The starting design is an antibody Fv that sits against a DUF1905 domain-containing protein from Saccharomonospora, with its light chain over an aromatic patch and its heavy chain beside arginine-bearing segments.

Target: MITEFDARLWVWDPERRDSWMFATLPEDLAEDIRALAGPRRGFGSSRVRVGIGATRWSTSVFPDRTRGYLLPVKRAVRRAEGLRPGDVATVSLELLEL

Starting design: VH: QVQLQQSGADLVRPGASVKLSCTASGFTITSDYIHWVKQRPEQGLEWIGRIDPKYNRPKYAPKFQDKATLTADTSSNTAYLQLSSLTSEDTAVYYCGRFGEDDSWGQGTTLTVSS VL: DIVMTQSQKLMSTSVGDRVSITCKASQIVILLVAWYQQKPGQSPKPLIYLATNRFTGVPDRFTGSGSGTDFTLTINNVQSDDLADYFCLQEYNPLLTFGAGTKLELK

Here is the predicted structure of the unmutated complex.
């Protein structure tokens, strides 16, 4: 499944510019991923292929109890695409088979 | 090519102070934190603290607040760890490094405190 | 402080085996865990960031998993070159803490 969505970018530690950056997945996409991941222990993340602008990479999306599903945005991607905290990015995301 | 070059091994007496250096090449140290880690022989890694070299602003693990002083000199691209009132418990390898996605470690500096 | 517990201090294995090294956080750290390899006489080498992502140059046989409090580093098809200590690190709290380490030795 390949999907596209807009997401606001944010950083884990806003006191430091180069902290870990994330995008929060839309709730409906998060629900679909939860259904594939199942309810059992030991499985908390899902592998994805991601695109922003001209950049493509693979990573994992993670469940968080208060924020939903989180997509990490690599520093190399941030630099290549000129992304800053608070920006809204158009994200393409493909779930990779387990 | 990113490197963190640390000062050479040192042998010091109890009660003295020592200042260890960590010089970056391939990046500017003001780009993020520089961290310091202690490893005693055959023991695990202990985080000492980190410094924000841009503002010369340190943060320490509670255990090291009265032992360590972190500073940085942006003109020489160098971070420093000063250890005071040395005892045999300070005998260790000391690493400087960056964490997170740009994770990189210096080669370590061996400090020996000997009576 | 967040305590990172590696309950296994020493593991013995054979070439070709699959080994799982565990790390448990004393509170939720979400995905903010890294894994390191340290060979005798060397500085630590980064393996995994954000619980599951390999650093550049890390072989595919190293995989990270987990979230929340329970994290695992899995080494598939163990090689003789994998003789090392393995440490987890939490980056959730600015006061960074390491696990005590797991030594992997080959039979």
């Amino acid at each position: 499944m390949i999907t596209e969505f807009d997401a606001r970018l944010w950083v884990w530690d806003p006191e430091r510019r180069d902290s870990w950056m994330f995008a929060t997945l839309p709730e409906d996409l998060a629900e679909d991923i939860r259904a594939l991941a199942g309810p059992r222990r030991g499985f908390g993340s899902s592998r994805v292929r991601v695109g922003i602008g001209a950049t493509r990479w693979s990573t994992s999306v993670f469940p968080d109890r208060t924020r939903g599903y989180l997509l990490p945005v690599k520093r190399a991607v941030r630099r290549a695409e000129g992304l800053r905290p608070g920006d809204v990015a158009t994200v393409s995301l493909e779930l990779l088979e387990l | 090519q990113v490197q963190l070059q640390q000062s050479g091994a040192d042998l010091v007496r109890p009660g003295a102070s020592v200042k260890l250096s960590c010089t970056a090449s391939g990046f500017t140290i003001t780009s993020d934190y520089i961290h310091w880690v202690k490893q005693r022989p055959e023991q695990g890694l202990e985080w000492i603290g980190r410094i924000d070299p841009k503002y010369n602003r340190p943060k320490y693990a509670p255990k090291f607040q009265d032992k360590a002083t972190l500073t940085a000199d942006t003109s020489s691209n160098t971070a420093y760890l000063q250890l005071s009132s040395l005892t045999s418990e300070d005998t260790a390898v000391y690493y400087c490094g960056r964490f997170g996605e740009d994770d990189s470690w210096g080669q370590g500096t061996t400090l020996t405190v000997s009576s | 402080d967040i305590v990172m517990t590696q309950s296994q201090k020493l593991m013995s294995t054979s070439v070709g085996d699959r080994v799982s090294i565990t790390c448990k956080a004393s509170q939720i750290v979400i995905l903010l865990v890294a894994w390191y390899q340290q060979k005798p006489g060397q500085s630590p080498k980064p393996l995994i960031y954000l619980a599951t992502n390999r650093f550049t140059g890390v072989p595919d046989r190293f995989t990270g998993s987990g979230s929340g409090t329970d994290f695992t580093l899995t080494i598939n098809n163990v090689q003789s070159d994998d003789l090392a200590d393995y440490f987890c690190l939490q980056e959730y709290n600015p006061l960074l803490t390491f696990g005590a380490g797991t030594k992997l030795e080959l039979k």

Numbering runs sequentially along each chain. Light-chain I30, L31, L32, Y49, L50 and Y92 cover a surface formed by target W12, W20, F22, F62 and P72. Light-chain T52 and N53 hydrogen-bond to target strands, while heavy-chain D32 and D102 form salt bridges with target R75. All structures here are modeled, so every effect on binding is a prediction rather than a measurement. Each variant is built on the incumbent, the best design so far.

## Larger side chains by the aromatic patch

Would heavy-chain S31N with light-chain L32W/L50R tighten or loosen the grip on the target? Loosen it, the prediction says, and the incumbent stays.

Heavy-chain S31 has no stable contact to lose, but light-chain L32 rests against target W12 and W20, and light-chain L50 against target W20 and P72. The variant cannot be placed reliably. Added bulk or charge may disrupt this nonpolar patch, though no single mutation can be blamed.

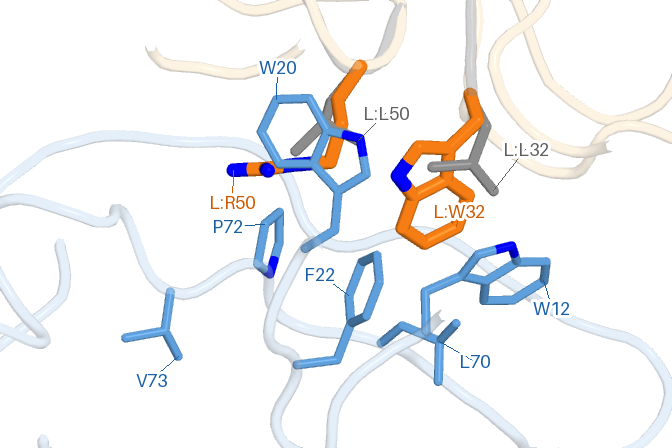
Light-chain L32W/L50R overlaid on the earlier pose near target W12, W20 and P72, with old side chains gray, new ones orange and target residues blue. In every panel, a dashed line is a polar contact in that particular model; the text goes by what most predictions agree on, which may be fewer bonds.

## Two neighbours in CDR-L3

Does light-chain E91D/Y92T strengthen or weaken the complex? It is predicted to do neither, and is not kept.

Light-chain E91 only grazes target W12 and W20, whereas D91 forms a salt bridge with target R16. Light-chain T92, however, loses the tyrosine's packing and backbone hydrogen bond with target W12, and heavy-chain R50 now lies near the like-charged target R16. Gains and losses may cancel.

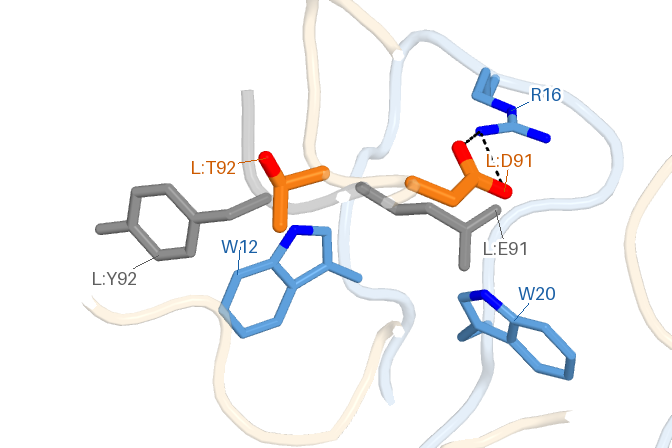
Light-chain E91D/Y92T with target W12, R16 and W20.

## A methyl group in CDR-L2

Is complex formation favoured or disfavoured by light-chain T52S? Disfavoured in the model, so the threonine stays.

Light-chain T52 hydrogen-bonds to target S60 and leans against target F62. Serine keeps the hydroxyl but lacks the methyl, which may supply packing or orient the hydrogen bond. The variant's placement is too uncertain to confirm either explanation.

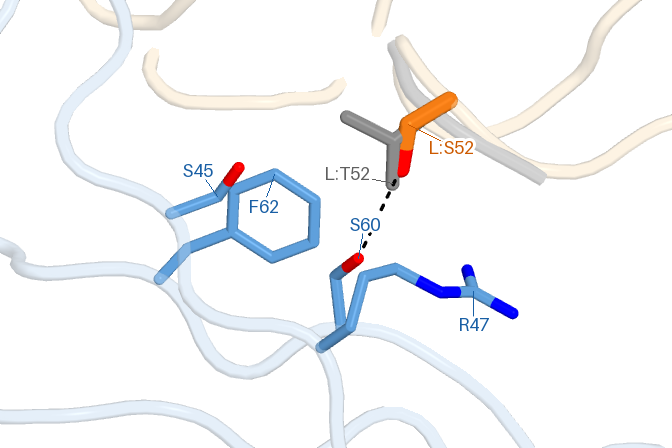
Light-chain T52S with target R47, S60 and F62.

## Amide to acid beside the strands

Does light-chain N53D leave the target bound more firmly than the incumbent does? Yes, far more firmly by prediction, and this variant becomes the incumbent.

Light-chain N53 hydrogen-bonds to target R47 and T59. Aspartate, almost the same shape, keeps the bond to T59 and forms salt bridges with target R47 and K74. Placing a negative charge between these positive groups probably drives the gain. Light-chain Y49 also engages target K74, although light-chain Y92 loses its backbone bond to target W12.

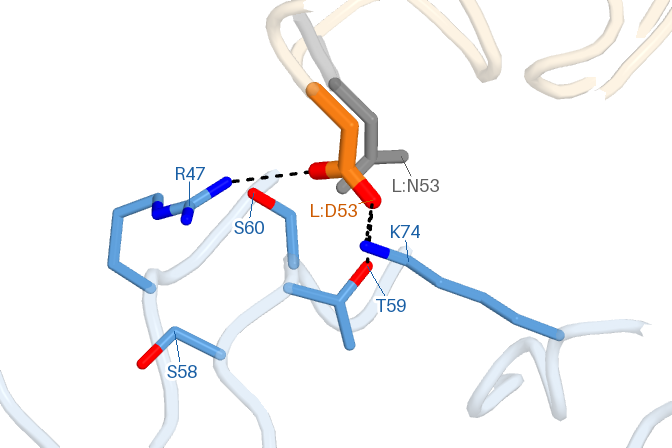
Light-chain N53D with target R47, T59 and K74.

## Around the helix and the patch

How does heavy-chain D32Y/E101D with light-chain L31I alter the interaction? The predicted interaction is diminished, and the variant is dropped.

Heavy-chain Y32 trades a salt bridge with target R75 for packing there and a hydrogen bond to target R79. Heavy-chain D101 keeps the glutamate's contacts and adds a salt bridge to target R75. Light-chain I31 still touches target F62 but loses F22. Either the lost charge or the reduced packing could be responsible.

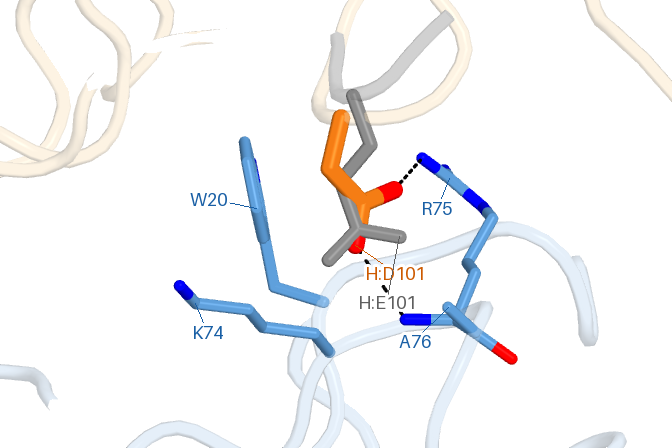
Heavy-chain E101D with target W20, K74 and R75.

## A hydroxyl in CDR-H2

Would heavy-chain Y55F tighten or loosen the grip? Likely neither, according to the model, and the tyrosine remains.

Both rings merely brush target R17, so the hydroxyl appears to contribute little.

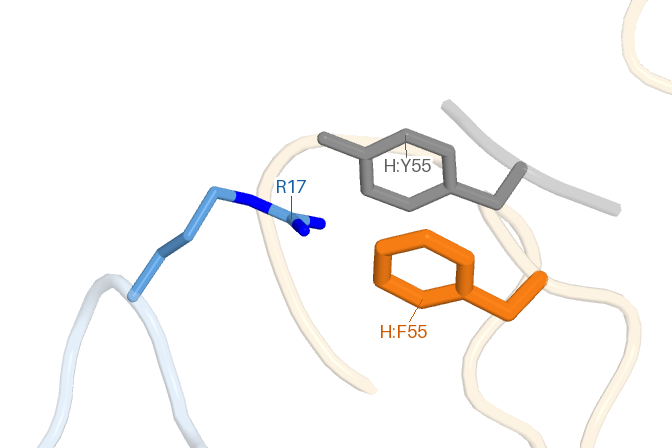
Heavy-chain Y55F with target R17.

## Two charges in CDR-H2

Does heavy-chain D52N/K54G strengthen or weaken the complex? It weakens the modeled complex and is set aside.

In the incumbent, heavy-chain D52 forms a salt bridge with target R17, and heavy-chain K54 lies against that arginine despite their like charges. Neither replacement keeps a lasting contact. Losing the salt bridge and packing apparently outweighs any relief from repulsion, even though light-chain Y92 regains its bond to target W12.

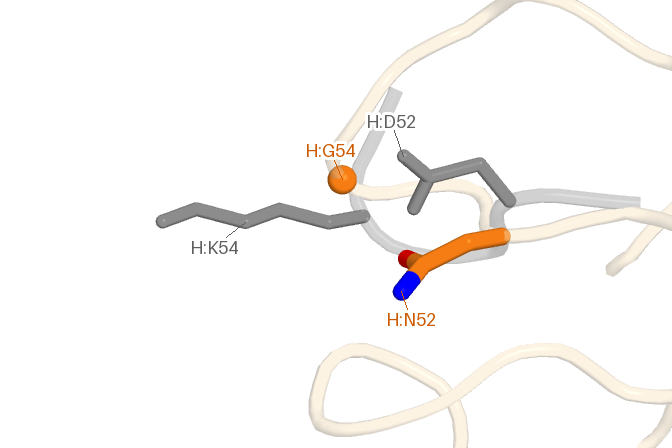
Heavy-chain D52N/K54G, with the old binder overlaid on the new pose and no target residue near enough to draw.

## A longer acid in CDR-H3

Is complex formation favoured or disfavoured by heavy-chain D102E? Neither; predicted formation is essentially unaffected, so the aspartate stays.

Heavy-chain D102 pairs with target R75 and R79, while glutamate pairs only with R79. Either acid seems adequate beside this positively charged helix.

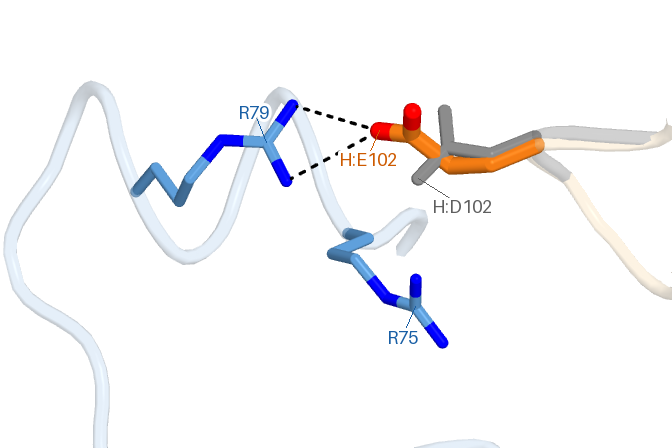
Heavy-chain D102E with target R75 and R79.

## A phenyl ring in CDR-L1

Does light-chain L32F hold the target more firmly? Yes, more firmly in the prediction, and it is carried forward.

In the incumbent, light-chain L32 touches only target W20. Phenylalanine reaches target W12, W20 and F22, probably filling the aromatic patch better with its broad, flat face. The earlier tryptophan came with other mutations, so it sets no clear size limit.

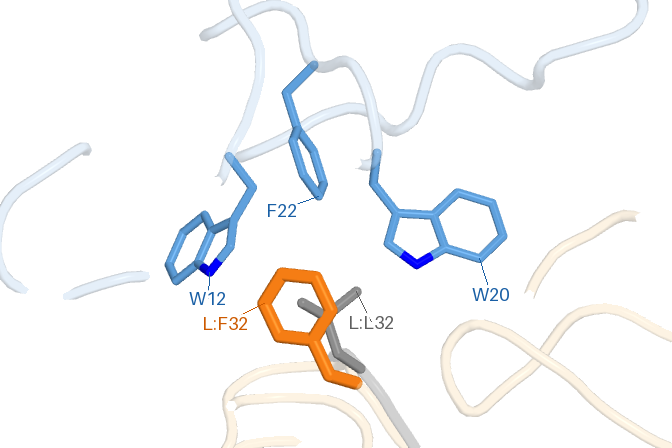
Light-chain L32F with target W12, W20 and F22.

## A shorter acid in CDR-L3

How does light-chain E91D alone alter the interaction? It leaves the predicted interaction about the same and is not adopted here.

Light-chain D91 again turns a glancing contact into a salt bridge with target R16. But heavy-chain R50 ends up near that arginine, and the bridges from heavy-chain D32 to target R75 and from heavy-chain D102 to target R79 disappear. A new salt bridge need not bring a net gain.

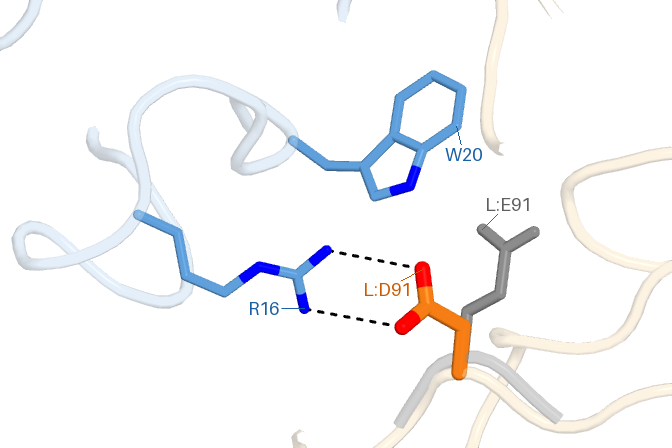
Light-chain E91D with target R16 and W20.

## Arginine in CDR-L2

Would light-chain L50R by itself tighten or loosen the grip? It is predicted to loosen it greatly, so the leucine stays.

Light-chain L50 fits against target W20 and P72, and with arginine no dependable pose emerges. A long, positive side chain probably suits neither that nonpolar surface nor nearby target K74. This mutation may also have hurt the first variant.

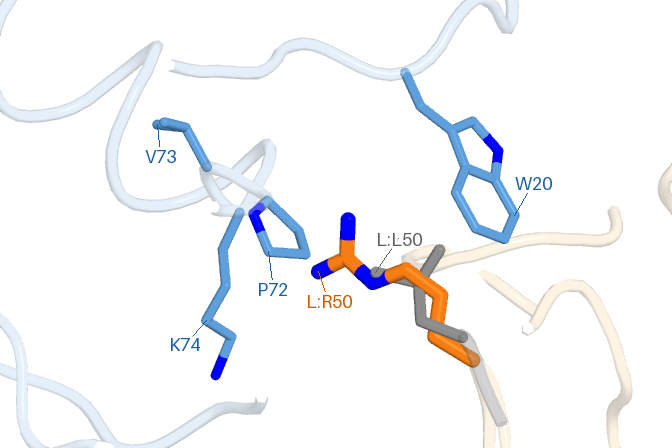
Light-chain L50R with target W20, P72 and K74.

## Reshaping CDR-H1 and CDR-H3

Does heavy-chain Y33V/G100L/D102E strengthen or weaken the complex? Neither, as modeled, and the incumbent stands.

Heavy-chain V33 touches target D18 as the tyrosine does. Heavy-chain L100 rests against target D18 and W20, where glycine scarcely reaches W20, and heavy-chain E102 bridges to target R75 but not R79. Heavy-chain D32 and H35 gain hydrogen bonds to target R17 and D18, respectively, while heavy-chain R50 nears target R16. The added contacts yield no clear benefit.

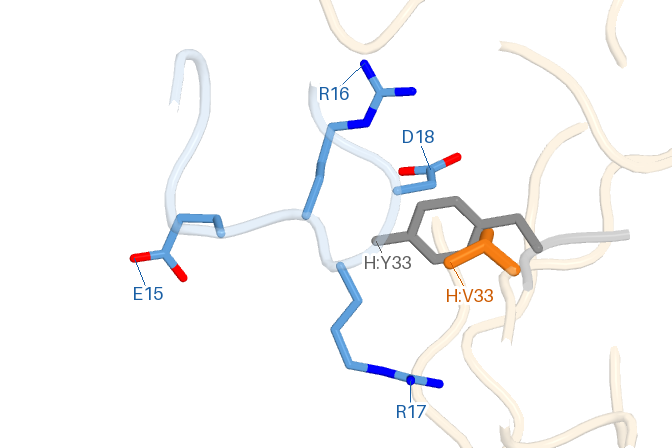
Heavy-chain Y33V with target R16, R17 and D18.

## Changes across both chains

Is complex formation favoured or disfavoured by heavy-chain Y33V/E101D with light-chain L96D? Favoured, the model predicts, and all three mutations enter the incumbent.

Light-chain L96 has no consistent contact, but D96 forms a salt bridge with target R16. Heavy-chain V33 adds target R17 to its contact with D18, and heavy-chain H35 hydrogen-bonds to that aspartate. Heavy-chain D101 retains its contacts and adds a bond to the backbone of target A76. The new acid is a plausible contributor, since heavy-chain R50 also sits near target R16, but it is never tested alone.

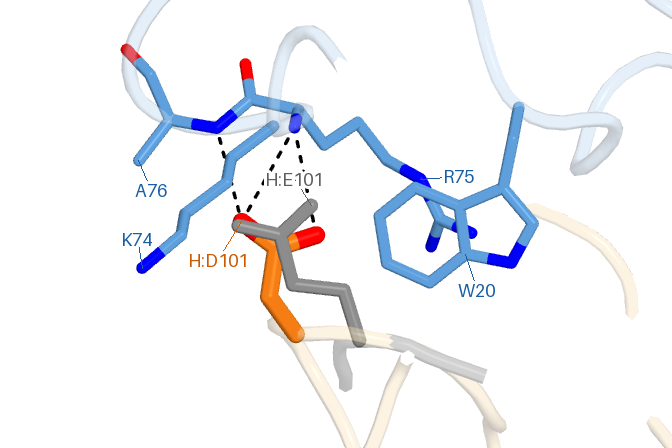
Heavy-chain E101D with target W20, K74, R75 and A76.

## An acid in CDR-H1

Does heavy-chain S31D leave the target bound more firmly? No, about as firmly by prediction, and the serine is retained.

Both side chains only skim target R17. An opposite charge at the rim seems to offer little without the geometry for a salt bridge.

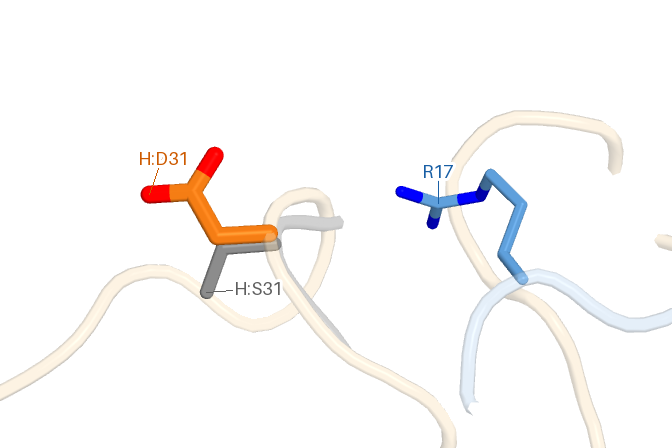
Heavy-chain S31D with target R17.

## Two tyrosines in the heavy chain

How does heavy-chain H35Y/R50Y alter the interaction? The computed interaction is diminished, and neither mutation is kept.

Heavy-chain Y35 preserves the histidine's hydrogen bond to target D18 and adds one to target R16. Heavy-chain Y50 still lies against R16, without the arginine's repulsion. These apparent gains do not explain the result, though packing is lost between heavy-chain V33 and target R17, and between light-chain Y49 and target K74.

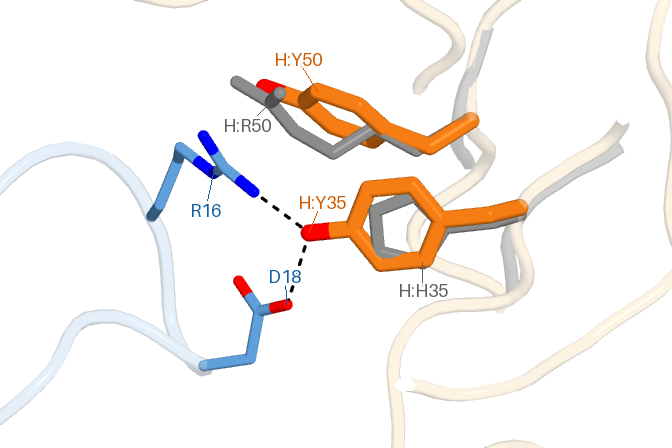
Heavy-chain H35Y/R50Y with target R16 and D18.

## Light-chain framework and CDR-L3

Would light-chain Y49V/E91D tighten or loosen the grip? Tighten it, in the prediction, and the variant replaces the incumbent.

Light-chain V49 keeps the contact with target W20 but gives up the tyrosine's packing and hydrogen bond with target K74, which light-chain L50 and D53 now lie against. Light-chain D91 hydrogen-bonds to target W20, which the glutamate only grazes. E91D alone made little difference in an earlier background, so the gain may come from the valine, the pairing or the changed surroundings.

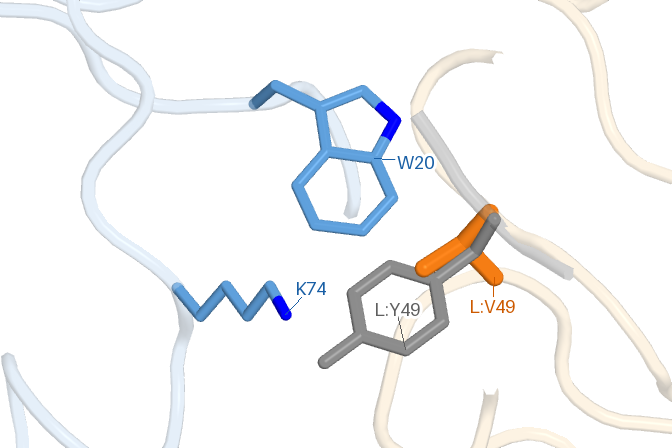
Light-chain Y49V with target W20 and K74.

## What the target wants

The best design overall carries heavy-chain Y33V/E101D and light-chain L32F/Y49V/N53D/E91D/L96D. It is predicted to bind far better than the start, with a confidently modeled interface.

Final design: VH: QVQLQQSGADLVRPGASVKLSCTASGFTITSDVIHWVKQRPEQGLEWIGRIDPKYNRPKYAPKFQDKATLTADTSSNTAYLQLSSLTSEDTAVYYCGRFGDDDSWGQGTTLTVSS VL: DIVMTQSQKLMSTSVGDRVSITCKASQIVILFVAWYQQKPGQSPKPLIVLATDRFTGVPDRFTGSGSGTDFTLTINNVQSDDLADYFCLQDYNPLDTFGAGTKLELK

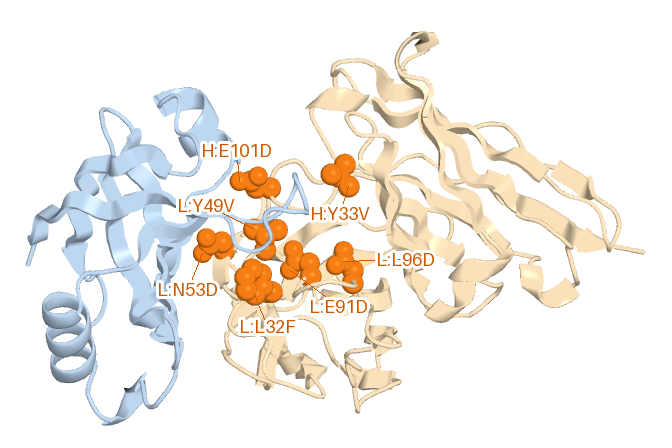
The final complex, with the target pale blue, the binder pale orange and side chains that differ from the start as orange spheres.

The predictions favor nonpolar side chains over target W12, W20, F22, F62 and P72, notably phenylalanine at light-chain 32 and leucine at light-chain 50, with threonine at light-chain 52 beside the strands. Around that patch they favor well-placed acids. The clearest is light-chain D53, between target R47 and K74. With less direct evidence, light-chain D96 suits target R16, heavy-chain D52 suits target R17, and heavy-chain D32 and an acid at 102 suit the helix bearing target R75 and R79.

They disfavor arginine at light-chain 50, serine at light-chain 52, stripping the heavy-chain contacts around target R17, and paired tyrosines at heavy-chain 35 and 50. The mutations tried at heavy-chain 31 and 55, where contact is only glancing, bring no predicted benefit.